The target is keto-hydroxyglutarate-aldolase/keto-deoxy-phosphogluconate aldolase from Cyanophyceae, possibly a single domain of it: MSNVQVSICIDDAHLSQIEQIAQKLQSSGMKVTQTLANIGIINGSISSEQLNHIAQIEGVETVERQQTYQLNPPSSHIQ

The starting binder is an antibody Fv, with heavy and light variable domains: VH: QVQLQQSDAELVKPGASVKISCKASGYNFTIYAIHWVKQKPEQGLEWIGYISPSDGDTKYNEKFKGKATLTADKSSSTAYMQLNSLTSEDSAVYFCKMGRFLYWGQGTTLTVSS VL: DIVMTQSQKFMSTSLGNRVSVTCKASQNVEQIVAWFQQKPGQSPKTLIYSASYRASGVPDRFTGSGSGTDFTLTINNVQSEDLAEYFCQQFYGTPRTFGGGTKLEIK

Modelled complex:
Amino acid sequence: MSNVQVSICIDDAHLSQIEQIAQKLQSSGMKVTQTLANIGIINGSISSEQLNHIAQIEGVETVERQQTYQLNPPSSHIQ
Amino acid sequence: QVQLQQSDAELVKPGASVKISCKASGYNFTIYAIHWVKQKPEQGLEWIGYISPSDGDTKYNEKFKGKATLTADKSSSTAYMQLNSLTSEDSAVYFCKMGRFLYWGQGTTLTVSS
Amino acid sequence: DIVMTQSQKFMSTSLGNRVSVTCKASQNVEQIVAWFQQKPGQSPKTLIYSASYRASGVPDRFTGSGSGTDFTLTINNVQSEDLAEYFCQQFYGTPRTFGGGTKLEIK
Repeated sequence: MSNVQVSICIDDAHLSQIEQIAQKLQSSGMKVTQTLANIGIINGSISSEQLNHIAQIEGVETVERQQTYQLNPPSSHIQ
Repeated sequence: QVQLQQSDAELVKPGASVKISCKASGYNFTIYAIHWVKQKPEQGLEWIGYISPSDGDTKYNEKFKGKATLTADKSSSTAYMQLNSLTSEDSAVYFCKMGRFLYWGQGTTLTVSS
Repeated sequence: DIVMTQSQKFMSTSLGNRVSVTCKASQNVEQIVAWFQQKPGQSPKTLIYSASYRASGVPDRFTGSGSGTDFTLTINNVQSEDLAEYFCQQFYGTPRTFGGGTKLEIK
């Protein structure tokens, strides 16, 4: 399974356009599960191969891949 | 290489105004909001507001409305913060910042002294 | 305004130790919290965003945790270059408030 859970942070200058950005993310293969418009967060899942593509969409500041949190140095994780 | 280059330190008298610049390079200036932050010794960091460079839209911390005015010039890829009616309480280092998390300028020290 | 409280203003530790810097929000801010490091004479640098995600180039000995109102930055195996002040900031509300800072000293 190559799909990963992601959290997309939208730049403050694009908050008014968040619904259009969500549509662009969906068109790029993201399954959008939640849009938190007041704080600029779009949650969903996407193929891990597409992460670099969606990070380049105008208005996207960060793409955070959800993973198992550990207190020690990072180890491999299974998604 | 992304850079935010701020204008030089300023020494000004109470009651004056000052305009601090933040010149962006290495990316498309219109994509990310420019945030401004005030840092006083021992008082920490205060968020002033942001400007959207593409349309000039702004959001201010209410504490700084009337004190600070944010503008941007797309043709020079430069954001500006004007501070009015200066008092000693305005003496601080001021930072511009690209986006919420991306890059900080080097800071501009403002000293308001009689 | 959302108040971000860092109750530890100063901390002192030795090389190799684990330290934890805490930040408490006055209301639920979900996970919309970042941590910044400011070394003496420098601009702040982003360490952690969205409570637990390391920024690019940040060593994995820095970890963030928490959600809601209680947030922690943990530094494992403290190194001499970790001498800095550490700030939290919330982006859930306006104004985007910072914690008061925690200065870390290394013996």

Residues are numbered sequentially along each chain, not by an antibody scheme. The site on the target includes a strand and loop running from C9 to L15, a patch around N38, I39 and I41, and a stretch from V60 to Q66. All structures and outcomes here are a model's predictions, plausible but never measured. Each variant is compared with the current lead, which at first is the starting Fv.

Is the heavy F101S variant a stronger binder than the current lead?

Result: No, it is predicted to be weaker. Heavy F101, in CDR-H3, packs against target C9 and hydrogen-bonds to target E61 through its backbone. Serine keeps the backbone bond but loses the packing. New contacts from light S50 to target E64 and from light Y53 to the target R65 backbone apparently cannot make up for the missing ring.

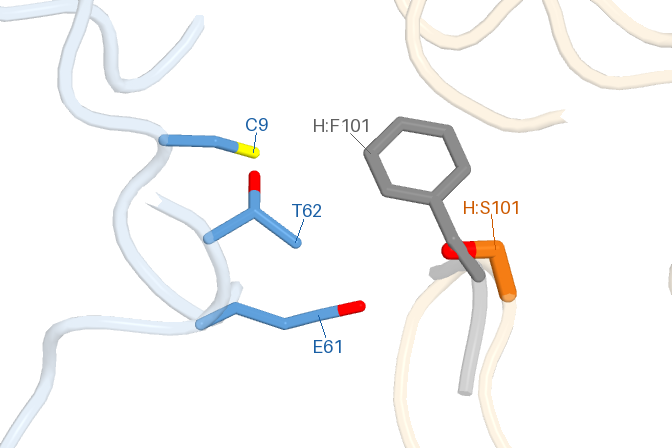
Heavy F101S beside target C9, E61 and T62, with the old side chain gray, the new one orange and target residues blue. Throughout, dashed lines are the polar contacts of just the one model drawn; some don't hold up in repeat predictions, and the text doesn't count them.

Which way does affinity move with heavy G99K/light R96Y?

Result: Sharply downward in the prediction, with no reliable bound structure. Heavy G99, in CDR-H3, just grazes target D11 and E61, while light R96, in CDR-L3, forms a salt bridge with target D12. Lysine might complement those acids but may not fit in a glycine's space, and tyrosine cannot supply arginine's charge. Either substitution could be responsible.

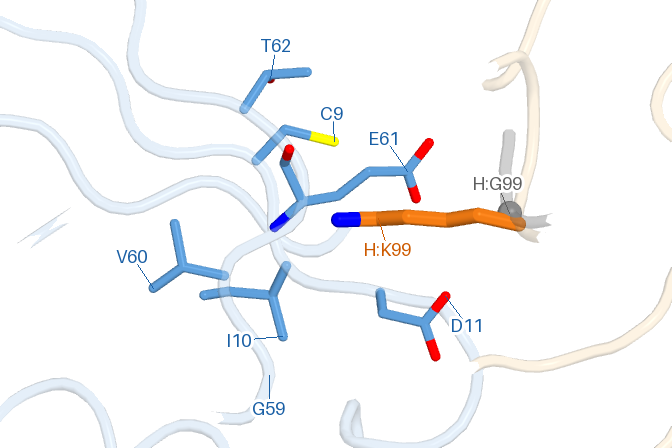
Heavy G99K, laid onto the earlier design's pose, near target D11 and E61.

Does the light Y53R variant gain or lose affinity?

Result: It is predicted to lose affinity. Light Y53, in CDR-L2, rests against target E64 and R65, whereas arginine only brushes target S7 and Q66. Heavy Y32 gains a hydrogen bond to the target V60 backbone, but packing disappears between heavy R100 and target C9, light I32 and target I41, and light Y49 and target T62. The tyrosine probably helps seat the wider interface.

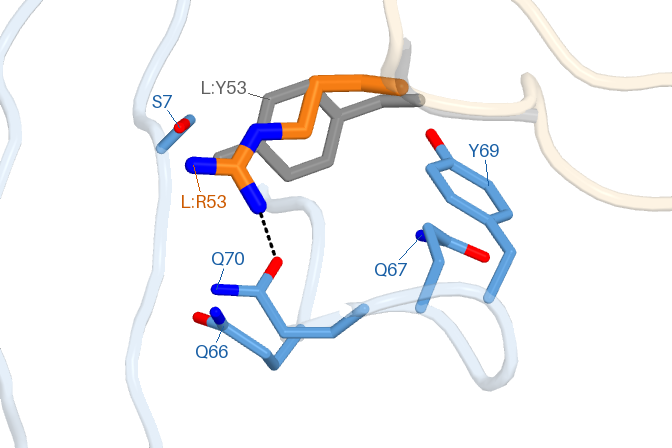
Light Y53R, with the old binder laid onto the new pose, near target S7 and Q66.

Does heavy R100N/heavy L102A/light Y53F compromise recognition of the target?

Result: Yes, predicted recognition suffers badly, and the model cannot place the antibody with confidence. Heavy R100, in CDR-H3, forms a salt bridge with target D12, packs on C9 and D12, and hydrogen-bonds to the target I39 backbone. Asparagine has neither its reach nor its charge. That is the likeliest cause, though the variant also shortens heavy L102, which lies against target E61, and removes the light Y53 hydroxyl.

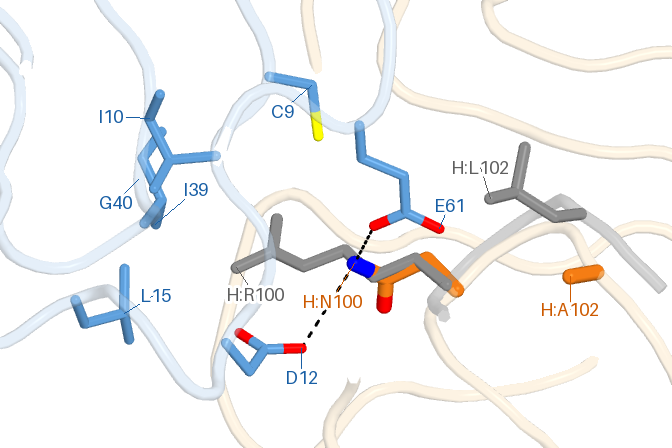
Heavy R100N and L102A among target C9, D12, I39 and E61.

What is the verdict on heavy L102K/light Y49R for binding?

Result: Favourable; predicted binding goes up, and this variant becomes the current lead. Lysine at heavy 102 packs on target E61, as leucine did. At light 49, a framework position, arginine keeps tyrosine's packing on target T62 but not on E64. Positive charge beside this acidic stretch is a plausible benefit, although no new salt bridge appears in this model and neither substitution is tested alone.

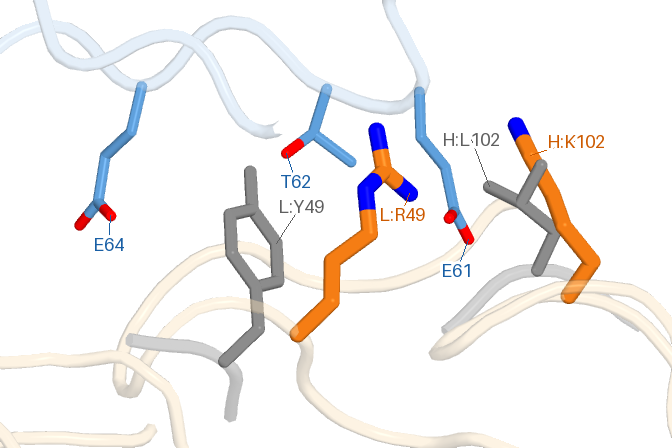
Light Y49R and heavy L102K alongside target E61, T62 and E64.

Does heavy G99Q/light E30Y make a stronger binder than the current lead?

Result: No, it is predicted to be far weaker, with no dependable docking arrangement. Light E30, in CDR-L1, has only a glancing contact with target L36. Heavy G99 has now given way to both a charged and a neutral side chain with similar results. This suggests a shortage of room or a need for glycine's flexible backbone, though a second substitution clouds each case.

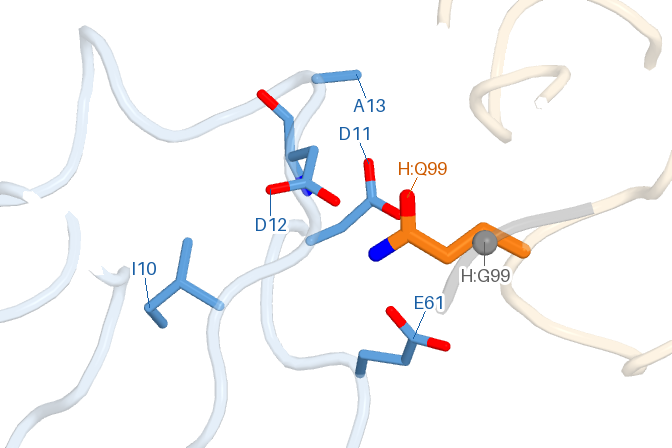
Heavy G99Q, laid onto the earlier design's pose, near target D11, D12 and E61.

Where does affinity go with heavy Y50H/heavy S52A/light Y92D?

Result: Downward, according to the model. All the new residues keep their predecessors' partners: heavy 50 and 52, in CDR-H2, pack on target D12 and A13 respectively, and light 92, in CDR-L3, packs on target I39. The contacts therefore do not explain the drop. One possibility is that a small, charged aspartate covers the hydrophobic isoleucine less well than tyrosine does.

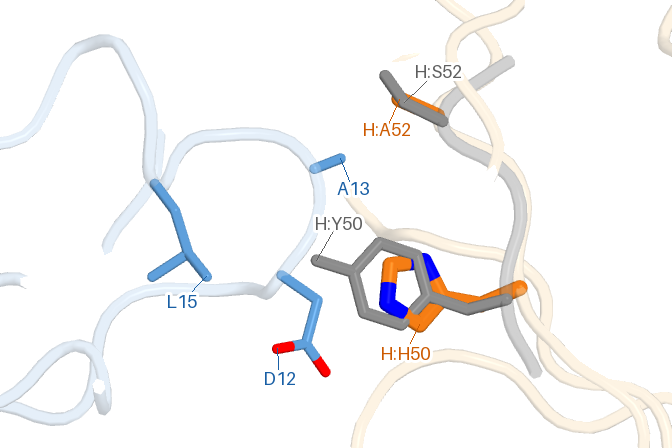
Heavy Y50H and S52A beside target D12, A13 and L15.

Is affinity gained or lost with heavy A33V/heavy Y50R?

Result: A great deal is predicted to be lost, and the binding mode becomes uncertain. Heavy A33, in CDR-H1, sits against target D12 and A13 while its backbone hydrogen-bonds to target D11. A branched valine could push that backbone away. Arginine at heavy 50 might seem a match for target D12, but it replaces a packing ring and approaches an acid already paired with heavy R100 and light R96.

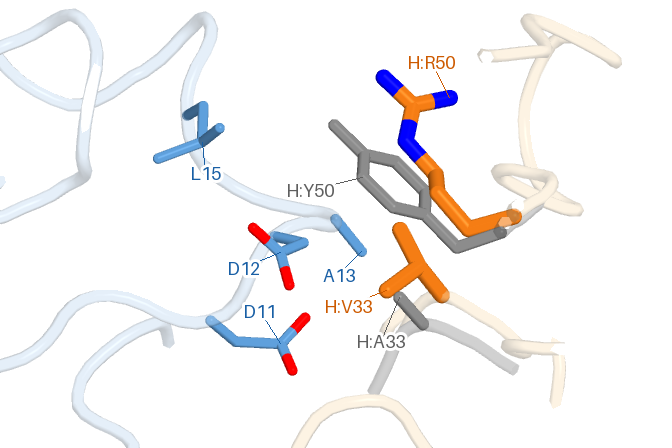
Heavy A33V and Y50R, laid onto the earlier design's pose, by target D11, D12 and A13.

Does heavy I31G impair recognition of the target?

Result: No, predicted recognition improves, and the substitution joins the current lead. Heavy I31, in CDR-H1, hydrogen-bonds to target H14 through its backbone, while glycine only skims target D11 and H14. The contacts alone do not account for the gain. Removing a bulky hydrophobic group may let the loop settle more comfortably against this polar surface.

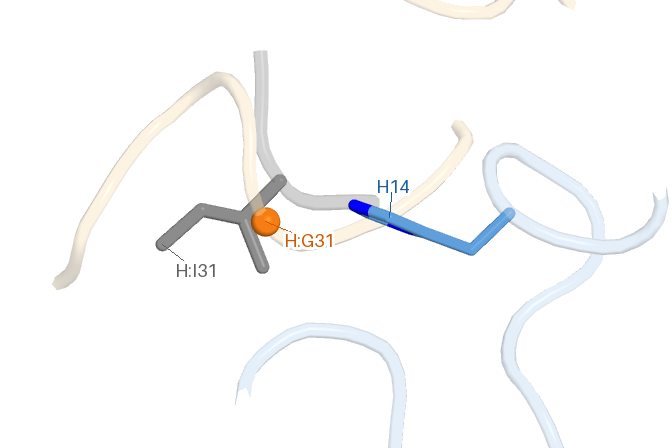
Heavy I31G next to target H14.

How should heavy Y32E be judged for binding?

Result: Very unfavourable; predicted binding falls steeply, and no convincing complex emerges. Heavy Y32, in CDR-H1, packs against target D11 and E61. Glutamate removes the aromatic surface and puts a negative charge beside both acids, so lost packing and repulsion probably act together. As a lone substitution, it ties the effect to this position.

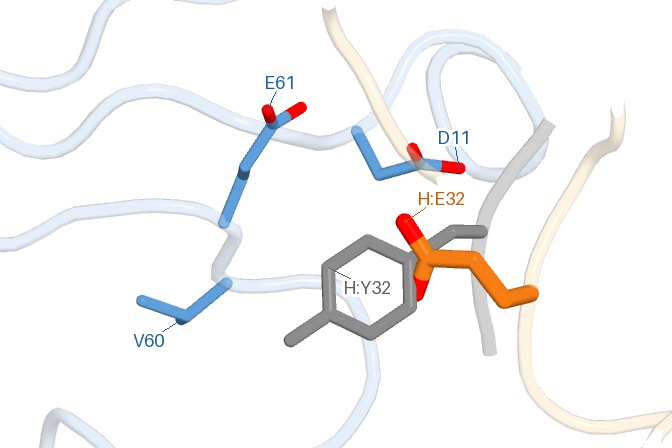
Heavy Y32E, laid onto the earlier design's pose, near target D11, V60 and E61.

Would heavy Y32I/heavy F101V/light Y53L bind more strongly than the current lead?

Result: No, it is expected to bind far more weakly. Isoleucine at heavy 32 still touches target D11 and E61, but valine at heavy 101 loses target C9 and leucine at light 53 loses target R65. Around target D12, heavy H35 and Y50 gain contacts while heavy A33 loses its packing. The blame cannot be divided, but smaller aliphatic groups seem poor substitutes for this set of rings.

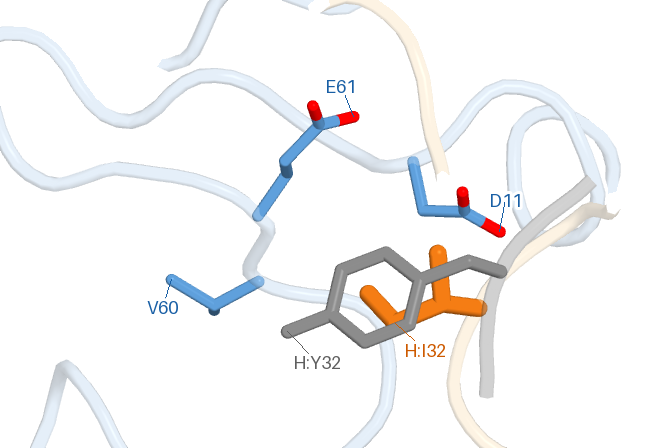
Heavy Y32I beside target D11, V60 and E61.

In which direction does heavy S52G/heavy R100Y/light S50G move affinity?

Result: Steeply downward in the model, which settles on no trustworthy pose. The glycines remove small side chains that pack on target A13 (heavy S52) and target E64 (light S50, in CDR-L2). The larger loss is probably heavy R100, since tyrosine offers bulk but cannot form the salt bridge with target D12.

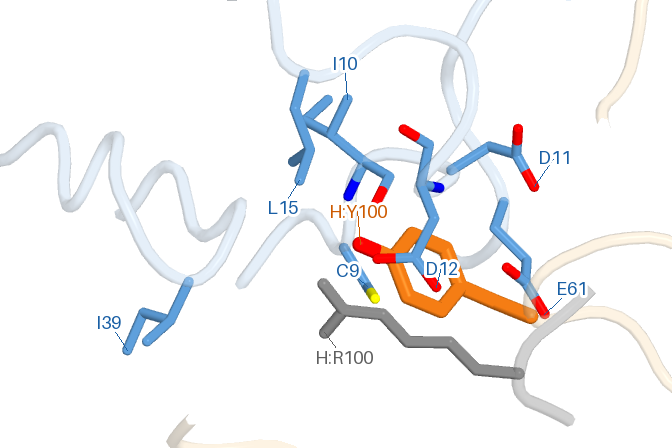
Heavy R100Y, laid onto the earlier design's pose, among target C9, D12, I39 and E61.

Does the light I32A/light R49E/light P95S variant lose or gain affinity?

Result: It is predicted to gain affinity and becomes the current lead. Alanine at light 32, in CDR-L1, keeps target I39 but gives up I41. Light R49 had by now formed a salt bridge with target E64; glutamate replaces that with a like-charge approach, while still packing on target T62. Light 95, in CDR-L3, has no steady contact either way.

Those local changes look unhelpful, but new packing appears elsewhere: heavy H35 on target D12, heavy R100 on target E61, and light E30 on target I39. The antibody may be seating itself better overall, though no single substitution can take the credit. Positive charge at light 49 is evidently dispensable in this combination.

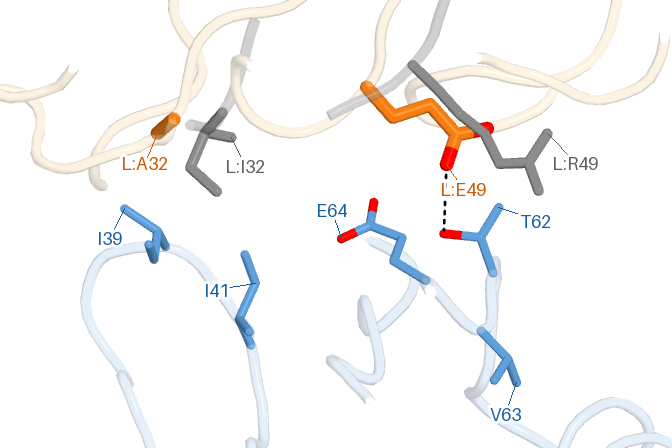
Light R49E and I32A near target I39, I41, T62 and E64.

Is recognition compromised by heavy A33F/light A32V/light R96Y?

Result: Yes, severely in the prediction, with the antibody's placement left unresolved. Phenylalanine likely crowds the spot where heavy A33 meets target D11 and A13, and tyrosine at light 96 again removes a salt bridge partner for target D12. Valine also adds bulk beside target I39, although earlier leads accommodated the larger isoleucine there.

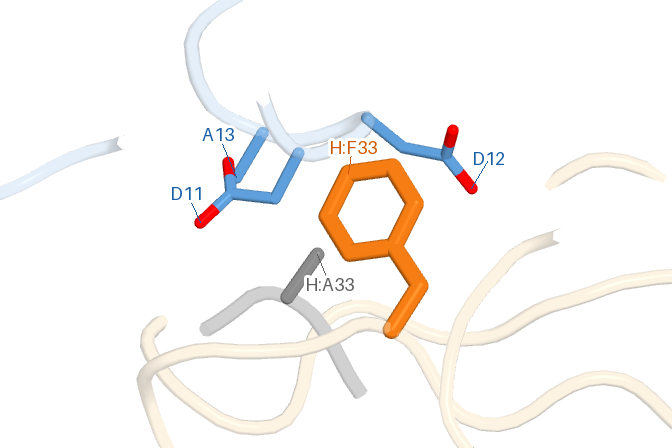
Heavy A33F against target D11, D12 and A13.

What verdict does heavy G31I/heavy R100D/light E49Y earn for binding?

Result: Strongly unfavourable; predicted binding drops far, and no credible bound arrangement is found. Heavy 31 and light 49 return to their starting residues, undoing an earlier gain at heavy 31, but both occurred in designs that docked. Suspicion therefore falls mainly on heavy R100D, which puts a short, negative side chain where arginine paired with target D12 and packed on E61.

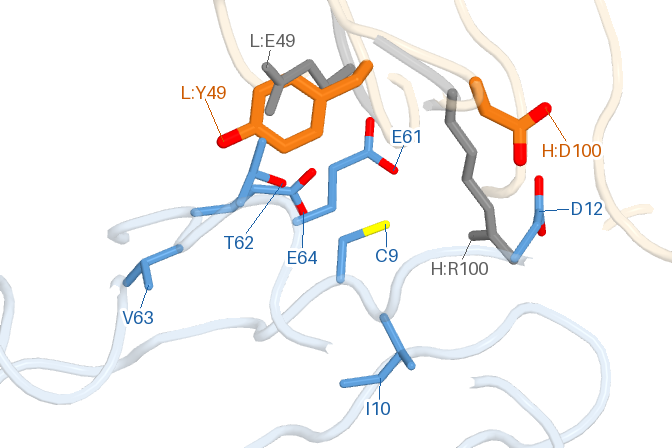
Heavy R100D and light E49Y, laid onto the earlier design's pose, near target D12, E61, T62 and E64.

The best design overall carries heavy I31G/heavy L102K/light I32A/light Y49E/light P95S relative to the start: VH: QVQLQQSDAELVKPGASVKISCKASGYNFTGYAIHWVKQKPEQGLEWIGYISPSDGDTKYNEKFKGKATLTADKSSSTAYMQLNSLTSEDSAVYFCKMGRFKYWGQGTTLTVSS VL: DIVMTQSQKFMSTSLGNRVSVTCKASQNVEQAVAWFQQKPGQSPKTLIESASYRASGVPDRFTGSGSGTDFTLTINNVQSEDLAEYFCQQFYGTSRTFGGGTKLEIK

It is predicted to bind far better than the starting Fv, with a confidently modelled interface. In that model, heavy K102 hydrogen-bonds to the target E61 backbone, light Q31 packs on target I39 and I41, and light Y92 and G93 hydrogen-bond to target N38.

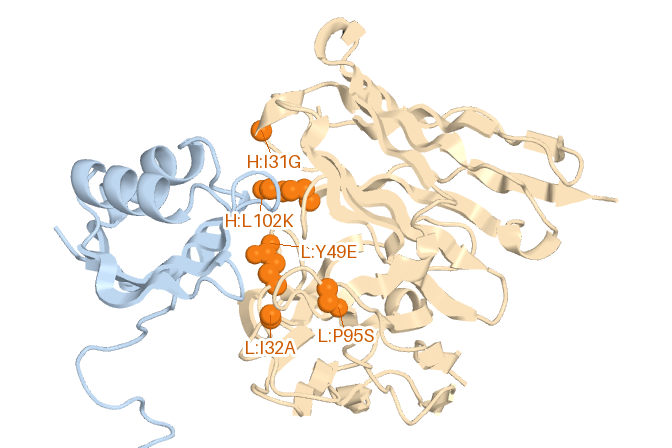
The whole final complex, with the target pale blue, the binder pale orange and side chains that differ from the start as orange spheres.

The predictions favor a binder built around target D12, with arginines at heavy 100 and light 96 supplying salt bridges and heavy H35 and Y50 adding hydrogen bonds and packing. Every variant replacing either arginine fares far worse, though always alongside other substitutions. Aromatic rings are preferred at heavy 32 against target D11 and E61, at heavy 101 against target C9, and at light 53 against target E64. Tyrosine at light 92 appears well suited to target N38 and I39.

Small residues are favored close to target D11: glycine at heavy 31 and, on less direct evidence, alanine at heavy 33 and glycine at heavy 99. Lysine at heavy 102 and alanine at light 32 work in combination with other changes, and light 49 accepts either charge. The predictions argue against acids at heavy 32 or 100, added bulk at heavy 33 or 99, and trading a well-packed ring for a positive charge simply because the target is acidic nearby.